User: Which surface of the target does this binder cover? The target is a DUF4189 domain-containing protein from Pseudomonas, and the design is a 93-residue minibinder.

Target: MVYTALMKKLIITTLLAFSGLAQAGNFATCLLDELPGVQNNNAAGAAYQVCSARHPERYDGVEQGSGRGFFGYESGAECALKKARDTHSQSAAGMIRVACNRLYNKQCSALATEFGLNCN

Starting design: SEEKERFLQALAQVQANEFFNYLKGNGVPEEEAQEYADIFLDALESFPNDPEALDEASEELKNQPVIQQMPWLFDVFIDYPEEFAAVVAQLRQ

Here is the predicted structure of the unmutated complex.
Amino acid sequence: MVYTALMKKLIITTLLAFSGLAQAGNFATCLLDELPGVQNNNAAGAAYQVCSARHPERYDGVEQGSGRGFFGYESGAECALKKARDTHSQSAAGMIRVACNRLYNKQCSALATEFGLNCN
Amino acid sequence: SEEKERFLQALAQVQANEFFNYLKGNGVPEEEAQEYADIFLDALESFPNDPEALDEASEELKNQPVIQQMPWLFDVFIDYPEEFAAVVAQLRQ
Repeated sequence: MVYTALMKKLIITTLLAFSGLAQAGNFATCLLDELPGVQNNNAAGAAYQVCSARHPERYDGVEQGSGRGFFGYESGAECALKKARDTHSQSAAGMIRVACNRLYNKQCSALATEFGLNCN
Repeated sequence: SEEKERFLQALAQVQANEFFNYLKGNGVPEEEAQEYADIFLDALESFPNDPEALDEASEELKNQPVIQQMPWLFDVFIDYPEEFAAVVAQLRQ
């Protein structure tokens, strides 16, 4: 009886944790899911509105560089190259660039790196 | 130092020019895009000696009607000021 009740609580807790992880994401990842392949500025604006509704905090909810890691892009530029390849909207390209830079850039620009500043 | 100031000026100009081109690419008329980029450039140039300059420019820019109509135009301001401020902080060490 006690073990059966404890097992039910563990199963429920585990399922809630998986559901939370499966729904985990942020404004930047939403944009990178919705914007690739967008063909006009109206569609880009619509995607922005959808992602804003899902993540009302927008970039306040996205820590700088939080996409970096073993499987992440090494830079925002690499991310943007891959994600904007088939996008034909200046608005969408800009939204992708900002989302990619937020997730994958460190704190420094290419110009700062050229001057030898430690930007990692 | 004079070398640090020239580097910061070059960085500020690059970021302001990128902002200008982004605004134009989103359909902002050139005169308005230049006005907004100048506000941003002035804030970046002032920031090393006036810590509130970027926050003040942020408030001015986000209240512009075209930026309220296209909120993603303001998002680029978030990235560039944070990068610039990080460089300024690093150079002061």

Advisor: It covers a largely helical surface, where the target's Gly45 and Gly94 leave room among Tyr48, Tyr59, Met95 and Val98, alongside polar Ser91 and Asn101. The binder meets it with helices 1 and 5. All structures and effects on binding here are computed, with nothing measured in an experiment. Each trial is compared with the parent sequence, meaning the best design so far.

User: What happens with Trp72→Ala in the binder?

Advisor: It comes out far behind in the prediction. Trp72, in helix 5, lies against the target's Gly45, Tyr48, Ser91 and Met95, and with alanine the binder has no reliable placement. A methyl group probably leaves empty most of the space that the broad indole ring fills.

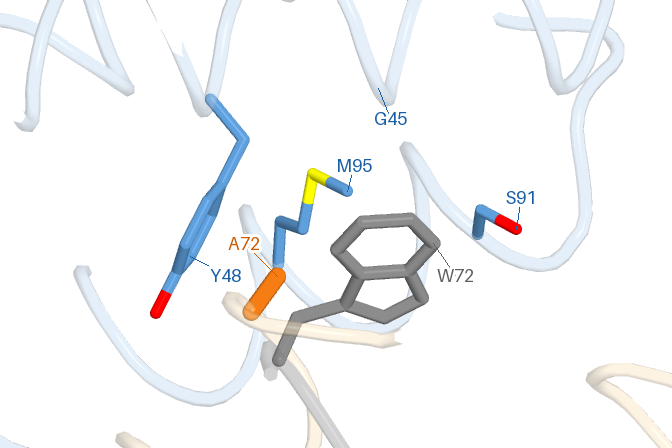
Trp72→Ala laid onto the parent's pose, with the old side chain gray, the new one orange, and target Gly45, Tyr48, Ser91 and Met95 blue. Only one of the repeated predictions is pictured each time, with dashes for its possible hydrogen bonds; the description keeps to bonds found in a majority of the models.

User: And Trp72→Met?

Advisor: This also falls far behind in the prediction, again without a dependable pose. Methionine is sizeable and hydrophobic, so greasiness alone seems insufficient. The patch around target Gly45 and Tyr48 may need a flat, rigid ring.

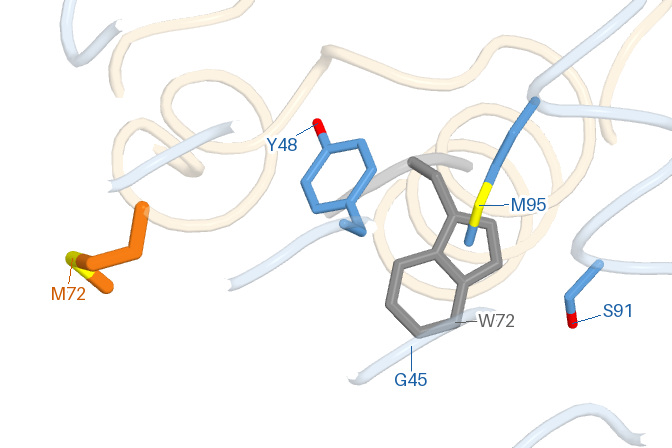
Trp72→Met laid onto the parent's pose, with target Gly45, Tyr48, Ser91 and Met95.

User: How does Ala86→Tyr fare?

Advisor: The prediction puts it behind the parent sequence. Ala86, further along helix 5, makes no consistent target contact, and the variant's placement is uncertain. A bulky ring might crowd its surroundings, but no lost contact explains the result.

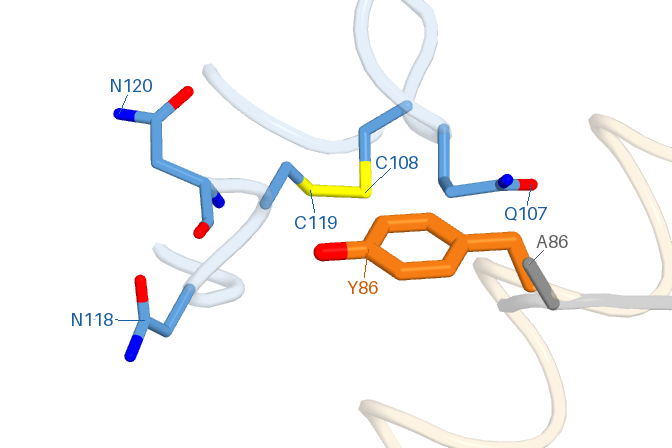
Ala86→Tyr overlaid on the parent's pose, near target Gln107, Cys108 and Cys119.

User: What about Leu11→Asn?

Advisor: That comes out far behind in the prediction. Leu11, in helix 1, has no regular partner on the target, yet the variant cannot be placed with confidence. Asparagine is polar and a poorer helix former, so it may unsettle the binder's own fold.

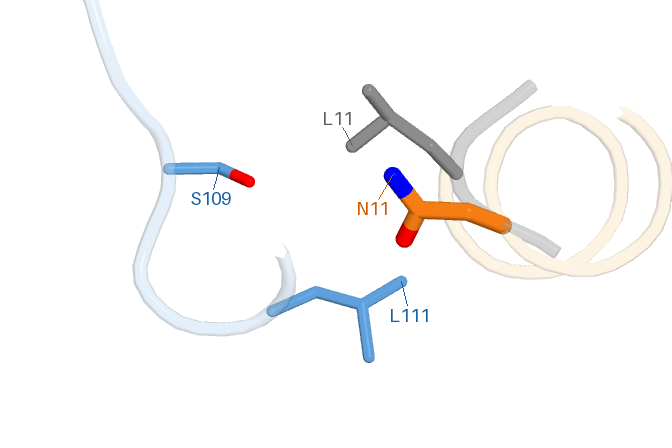
Leu11→Asn overlaid on the parent's pose, near target Ser109 and Leu111.

User: What does Asp75→Asn do?

Advisor: It leaves the design far behind in the prediction. Asp75, in helix 5, hydrogen-bonds to target Tyr48 and rests against Tyr59 and Val98, whereas the asparagine variant has no trustworthy pose. The two side chains are nearly the same size, which suggests that the charge or the hydrogen-bond accepting ability of the carboxylate matters.

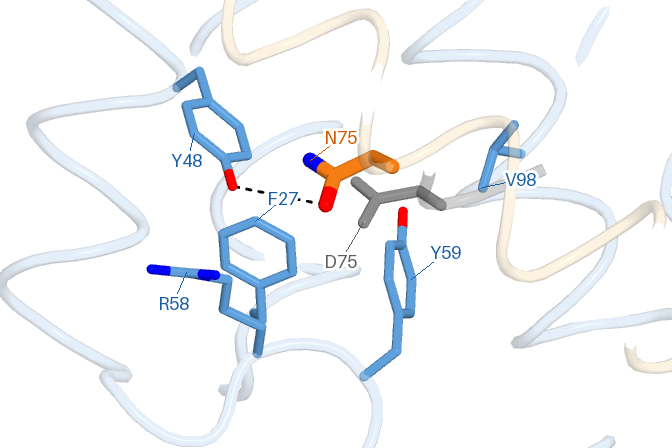
Asp75→Asn among target Phe27, Tyr48, Arg58, Tyr59 and Val98.

User: And Asn26→Arg?

Advisor: In the prediction, it ends up far behind. Asn26, in helix 1, sits against target Ser91 and hydrogen-bonds to it. With arginine, the binding arrangement becomes uncertain. A long, charged side chain probably cannot reproduce the close fit of a short amide.

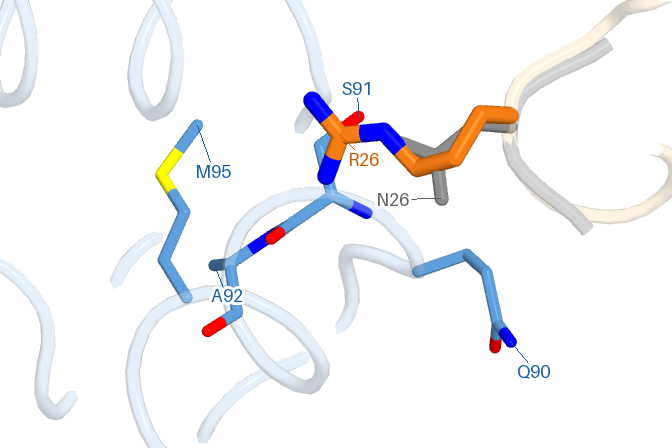
Asn26→Arg laid onto the parent's pose, with target Gln90, Ser91, Ala92 and Met95.

User: How about Ile78→Gln?

Advisor: This change lands far behind in the prediction. Ile78, in helix 5, leans on target Tyr59, and no convincing pose emerges with glutamine. A polar amide may suit that aromatic ring less well, or may disturb the binder's internal packing.

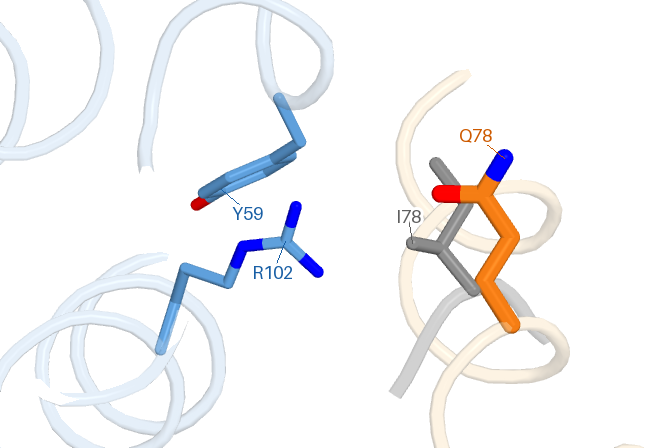
Ile78→Gln beside target Tyr59 and Arg102.

User: What comes of Gln90→Leu in the binder?

Advisor: The variant trails far behind in the prediction. The binder's Gln90, near the end of helix 5, has no lasting contact with the target, and leucine leaves the pose in doubt. The contacts do not explain so large a loss.

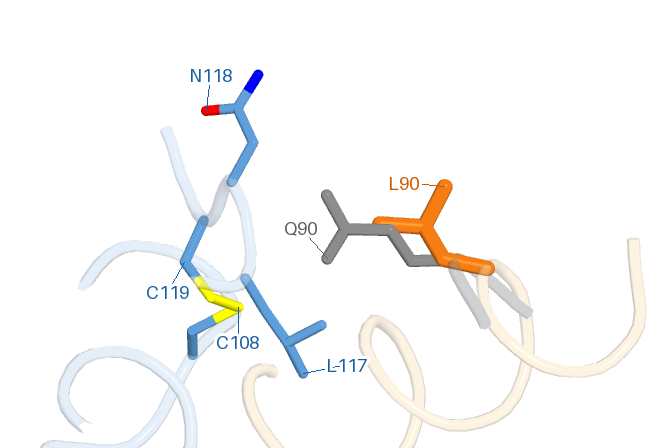
Binder Gln90→Leu overlaid on the parent's pose, near target Cys108, Leu117, Asn118 and Cys119.

User: And Ala10→Tyr?

Advisor: It comes out behind in the prediction, so the starting design remains the parent sequence. Neither residue at this helix 1 position consistently touches the target. Any cost of the larger side chain is presumably indirect.

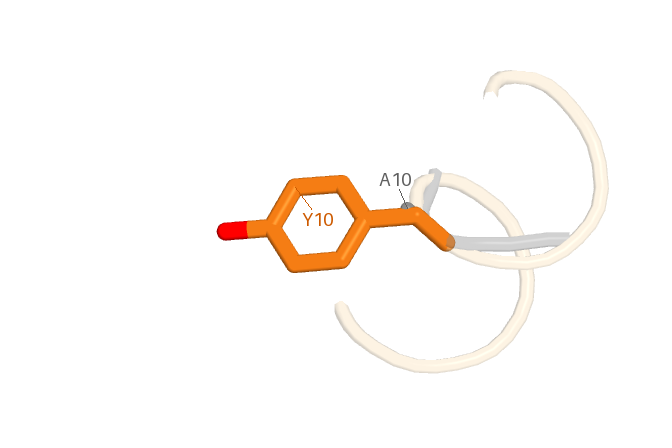
Ala10→Tyr, with the old binder laid onto the new pose and no target residue close enough to draw.

User: What happens with Phe40→Leu?

Advisor: It comes out far ahead in the prediction and becomes the parent sequence. Position 40, in helix 2, has no consistent target contact before or after, but the binder shifts its pose. Its Tyr22 now lies against target Ser91 and hydrogen-bonds to that residue's backbone, while its Pro51 meets target Phe115. Binder Ile78 leaves target Tyr59.

A plausible reading is that a smaller, still hydrophobic side chain lets the binder's helices settle differently, presenting helix 1 more favorably.

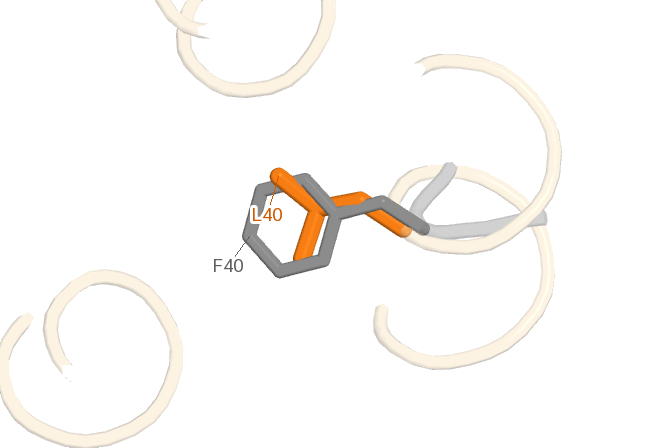
Phe40→Leu, with the old binder laid onto the new pose and no target residue close enough to draw.

User: On that background, what does Tyr80→Leu do?

Advisor: The prediction places it ahead, and the change is carried forward. Tyr80, in helix 5, has no regular target partner, whereas leucine rests against target Arg97. Binder Glu18 gains a salt bridge to the same arginine and binder Asp79 settles against target Asn101, although binder Val76 loses contact with target Val98.

Arginine has a hydrocarbon stem and a charged tip. Leucine may suit the stem while leaving room for glutamate to reach the tip.

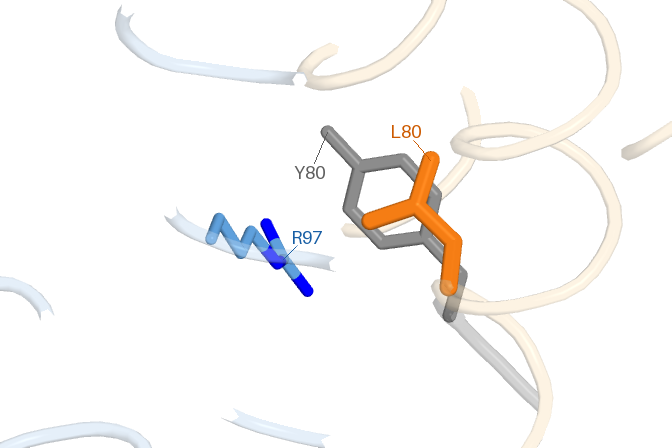
Tyr80→Leu beside target Arg97.

User: How does Pro81→Gln fare?

Advisor: It moves ahead in the prediction and joins both leucines in the parent sequence. Neither residue holds a target contact, but the pose shifts. Binder Val76 returns to target Val98, and binder Glu83 gains a salt bridge with target Arg97 and a hydrogen bond to Asn101.

Proline lacks the backbone amide hydrogen that a regular helix uses. Replacing it may let helix 5 relax and bring these neighbors toward the target.

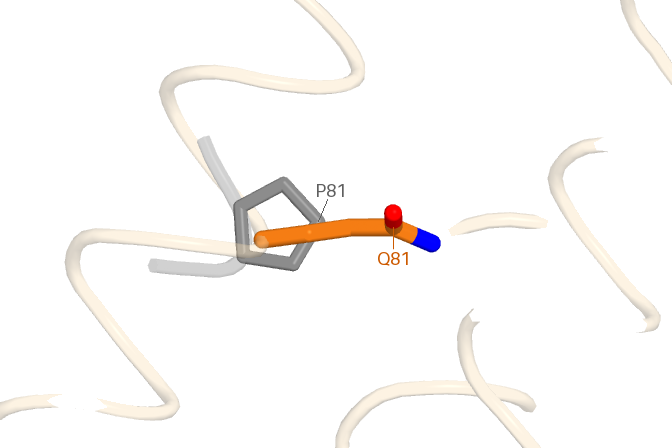
Pro81→Gln, with no target residue near enough to be shown.

User: What about Asp75→Phe?

Advisor: That drops far behind in the prediction. Phenylalanine still touches target Tyr59 and Val98, but cannot make the hydrogen bond to Tyr48. The pose moves, and binder Tyr22 loses its contacts with target Gln90 and Ser91, including the backbone hydrogen bond. Taken with the asparagine trial, this suggests that neither a neutral amide nor hydrophobic bulk can stand in for the carboxylate.

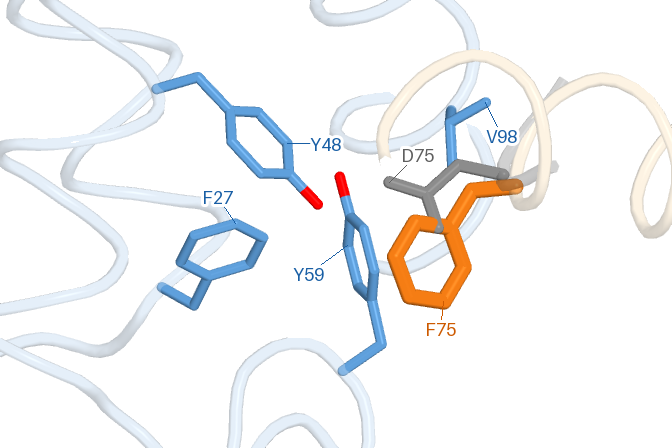
Asp75→Phe among target Phe27, Tyr48, Tyr59 and Val98.

User: And Phe47→Gly?

Advisor: It comes out about level in the prediction, and the parent sequence stays. Phe47, in helix 2, has no persistent target contact, and glycine only grazes target Phe115. The ring appears to add little to predicted binding.

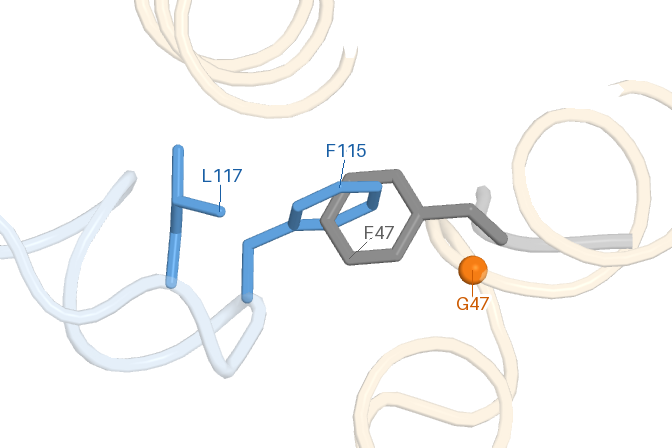
Phe47→Gly near target Phe115 and Leu117.

User: What does Phe47→Val give?

Advisor: Roughly a tie in the prediction, so it is not kept. Unlike phenylalanine, valine sits against target Phe115. Binder Glu82 also reaches target Leu117, and binder Ala89 and Arg92 reach target Leu111, while binder Tyr22 loses target Gln90. The added contacts near the target's C-terminus may be worth little, or may be offset by that loss.

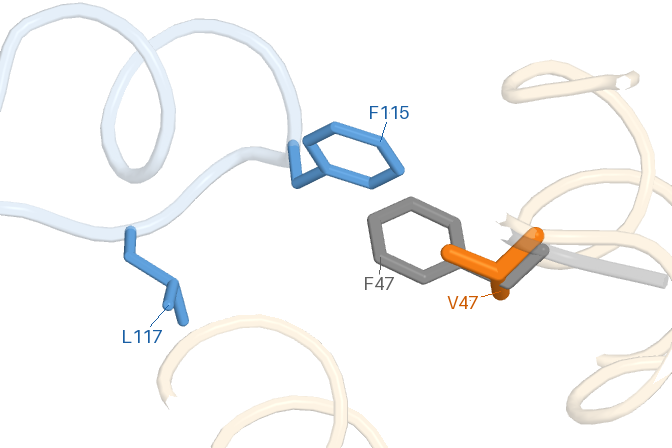
Phe47→Val near target Phe115 and Leu117.

User: How about Glu83→Leu?

Advisor: The prediction has it about even with the parent sequence, which is retained. This helix 5 position gives up its salt bridge to target Arg97 and hydrogen bond to Asn101, and touches target Leu111 instead. Either the hydrophobic contact compensates, or those polar links contribute little.

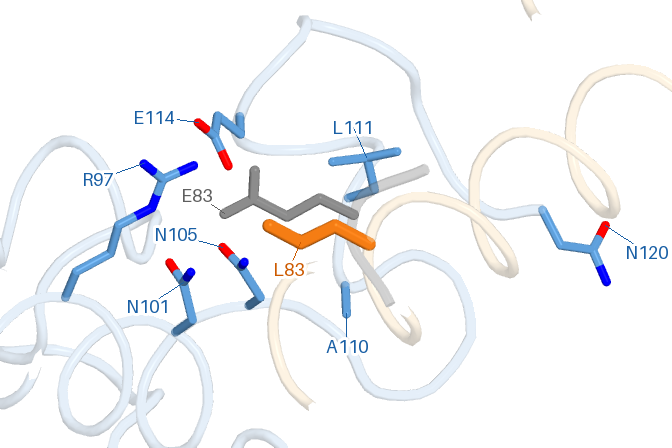
Glu83→Leu with nearby target residues including Arg97, Asn101 and Leu111.

User: And Glu83→Asp?

Advisor: This too finishes about level in the prediction, and glutamate stays. The shorter acid keeps the salt bridge with target Arg97 but lacks the hydrogen bond to Asn101. Both substitutions lose that bond at no evident cost, so it seems dispensable.

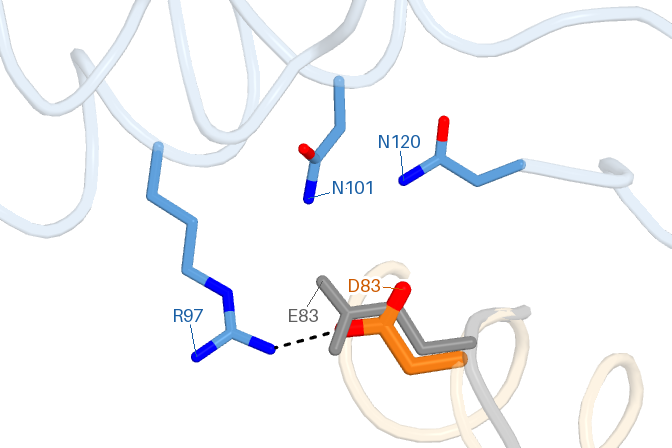
Glu83→Asp with target Arg97, Asn101 and Asn120.

User: What happens with Tyr22→Leu?

Advisor: It comes out far behind in the prediction. Tyr22 lies across target Gln90, Ser91 and Gly94 and hydrogen-bonds to the Ser91 backbone, while leucine retains only the Gln90 contact. Elsewhere, binder Gly25 loses its backbone hydrogen bond to target Asn41, binder Asn26 no longer nestles against target Ser91, and binder Trp72 parts from target Gly45. Tyrosine's ring and hydroxyl probably seat this whole region of the interface.

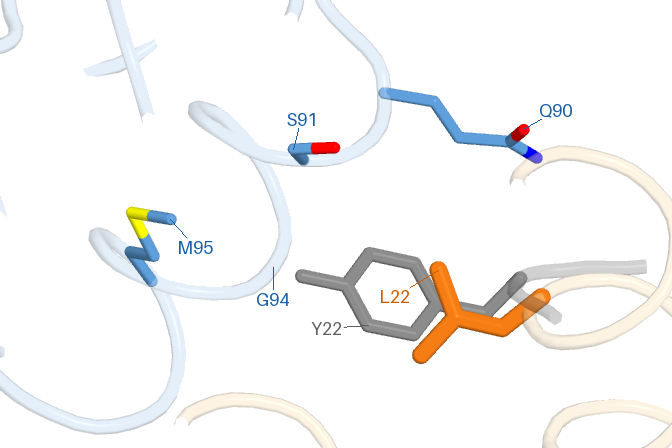
Tyr22→Leu against target Gln90, Ser91, Gly94 and Met95.

User: Which design is best overall?

Advisor: The one carrying Phe40→Leu + Tyr80→Leu + Pro81→Gln. It comes out far ahead of the start in the prediction, and its interface is modelled with confidence.

Final design: SEEKERFLQALAQVQANEFFNYLKGNGVPEEEAQEYADILLDALESFPNDPEALDEASEELKNQPVIQQMPWLFDVFIDLQEEFAAVVAQLRQ

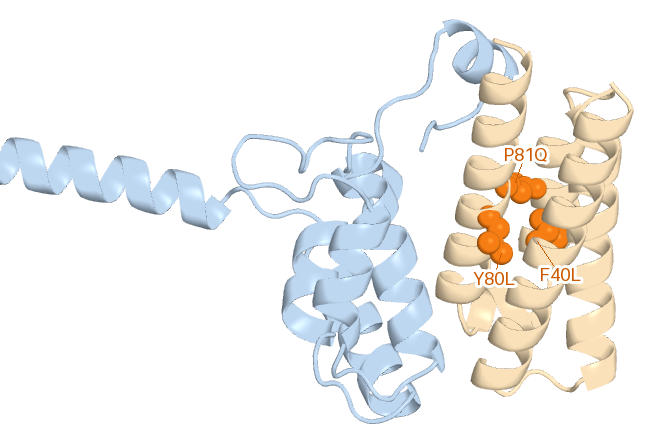
The whole final complex, with the target pale blue, the binder pale orange and the side chains that differ from the start as orange spheres.

User: So what does this target want from a binder?

Advisor: The predictions favor aromatic side chains over the target's helical glycines: binder Tyr22 on Gly94, with a hydrogen bond to the target's Ser91 backbone, and binder Trp72 across Gly45, Tyr48 and Met95. Beside them they favor short polar partners, with binder Asn26 at target Ser91 and the carboxylate of binder Asp75 at target Tyr48. Binder Val76 adds hydrophobic contact with target Gly94 and Val98. The binder's acidic Glu18, Asp79 and Glu83 surround target Arg97, although position 83 also accepts leucine or aspartate.

In support of that interface, the predictions favor leucine at binder positions 40 and 80 and glutamine in place of proline at 81, probably because they help position the contacting residues. Extra contacts near the target's C-terminus bring no clear predicted gain by themselves.

On the binder, the predictions argue against replacing Tyr22 or Trp72 with aliphatic residues, neutralizing Asp75, or putting a long, charged residue at 26. Judging from the starting design, they also disfavor polar amides at 11 and 78, bulky rings at 10 and 86, and leucine at 90.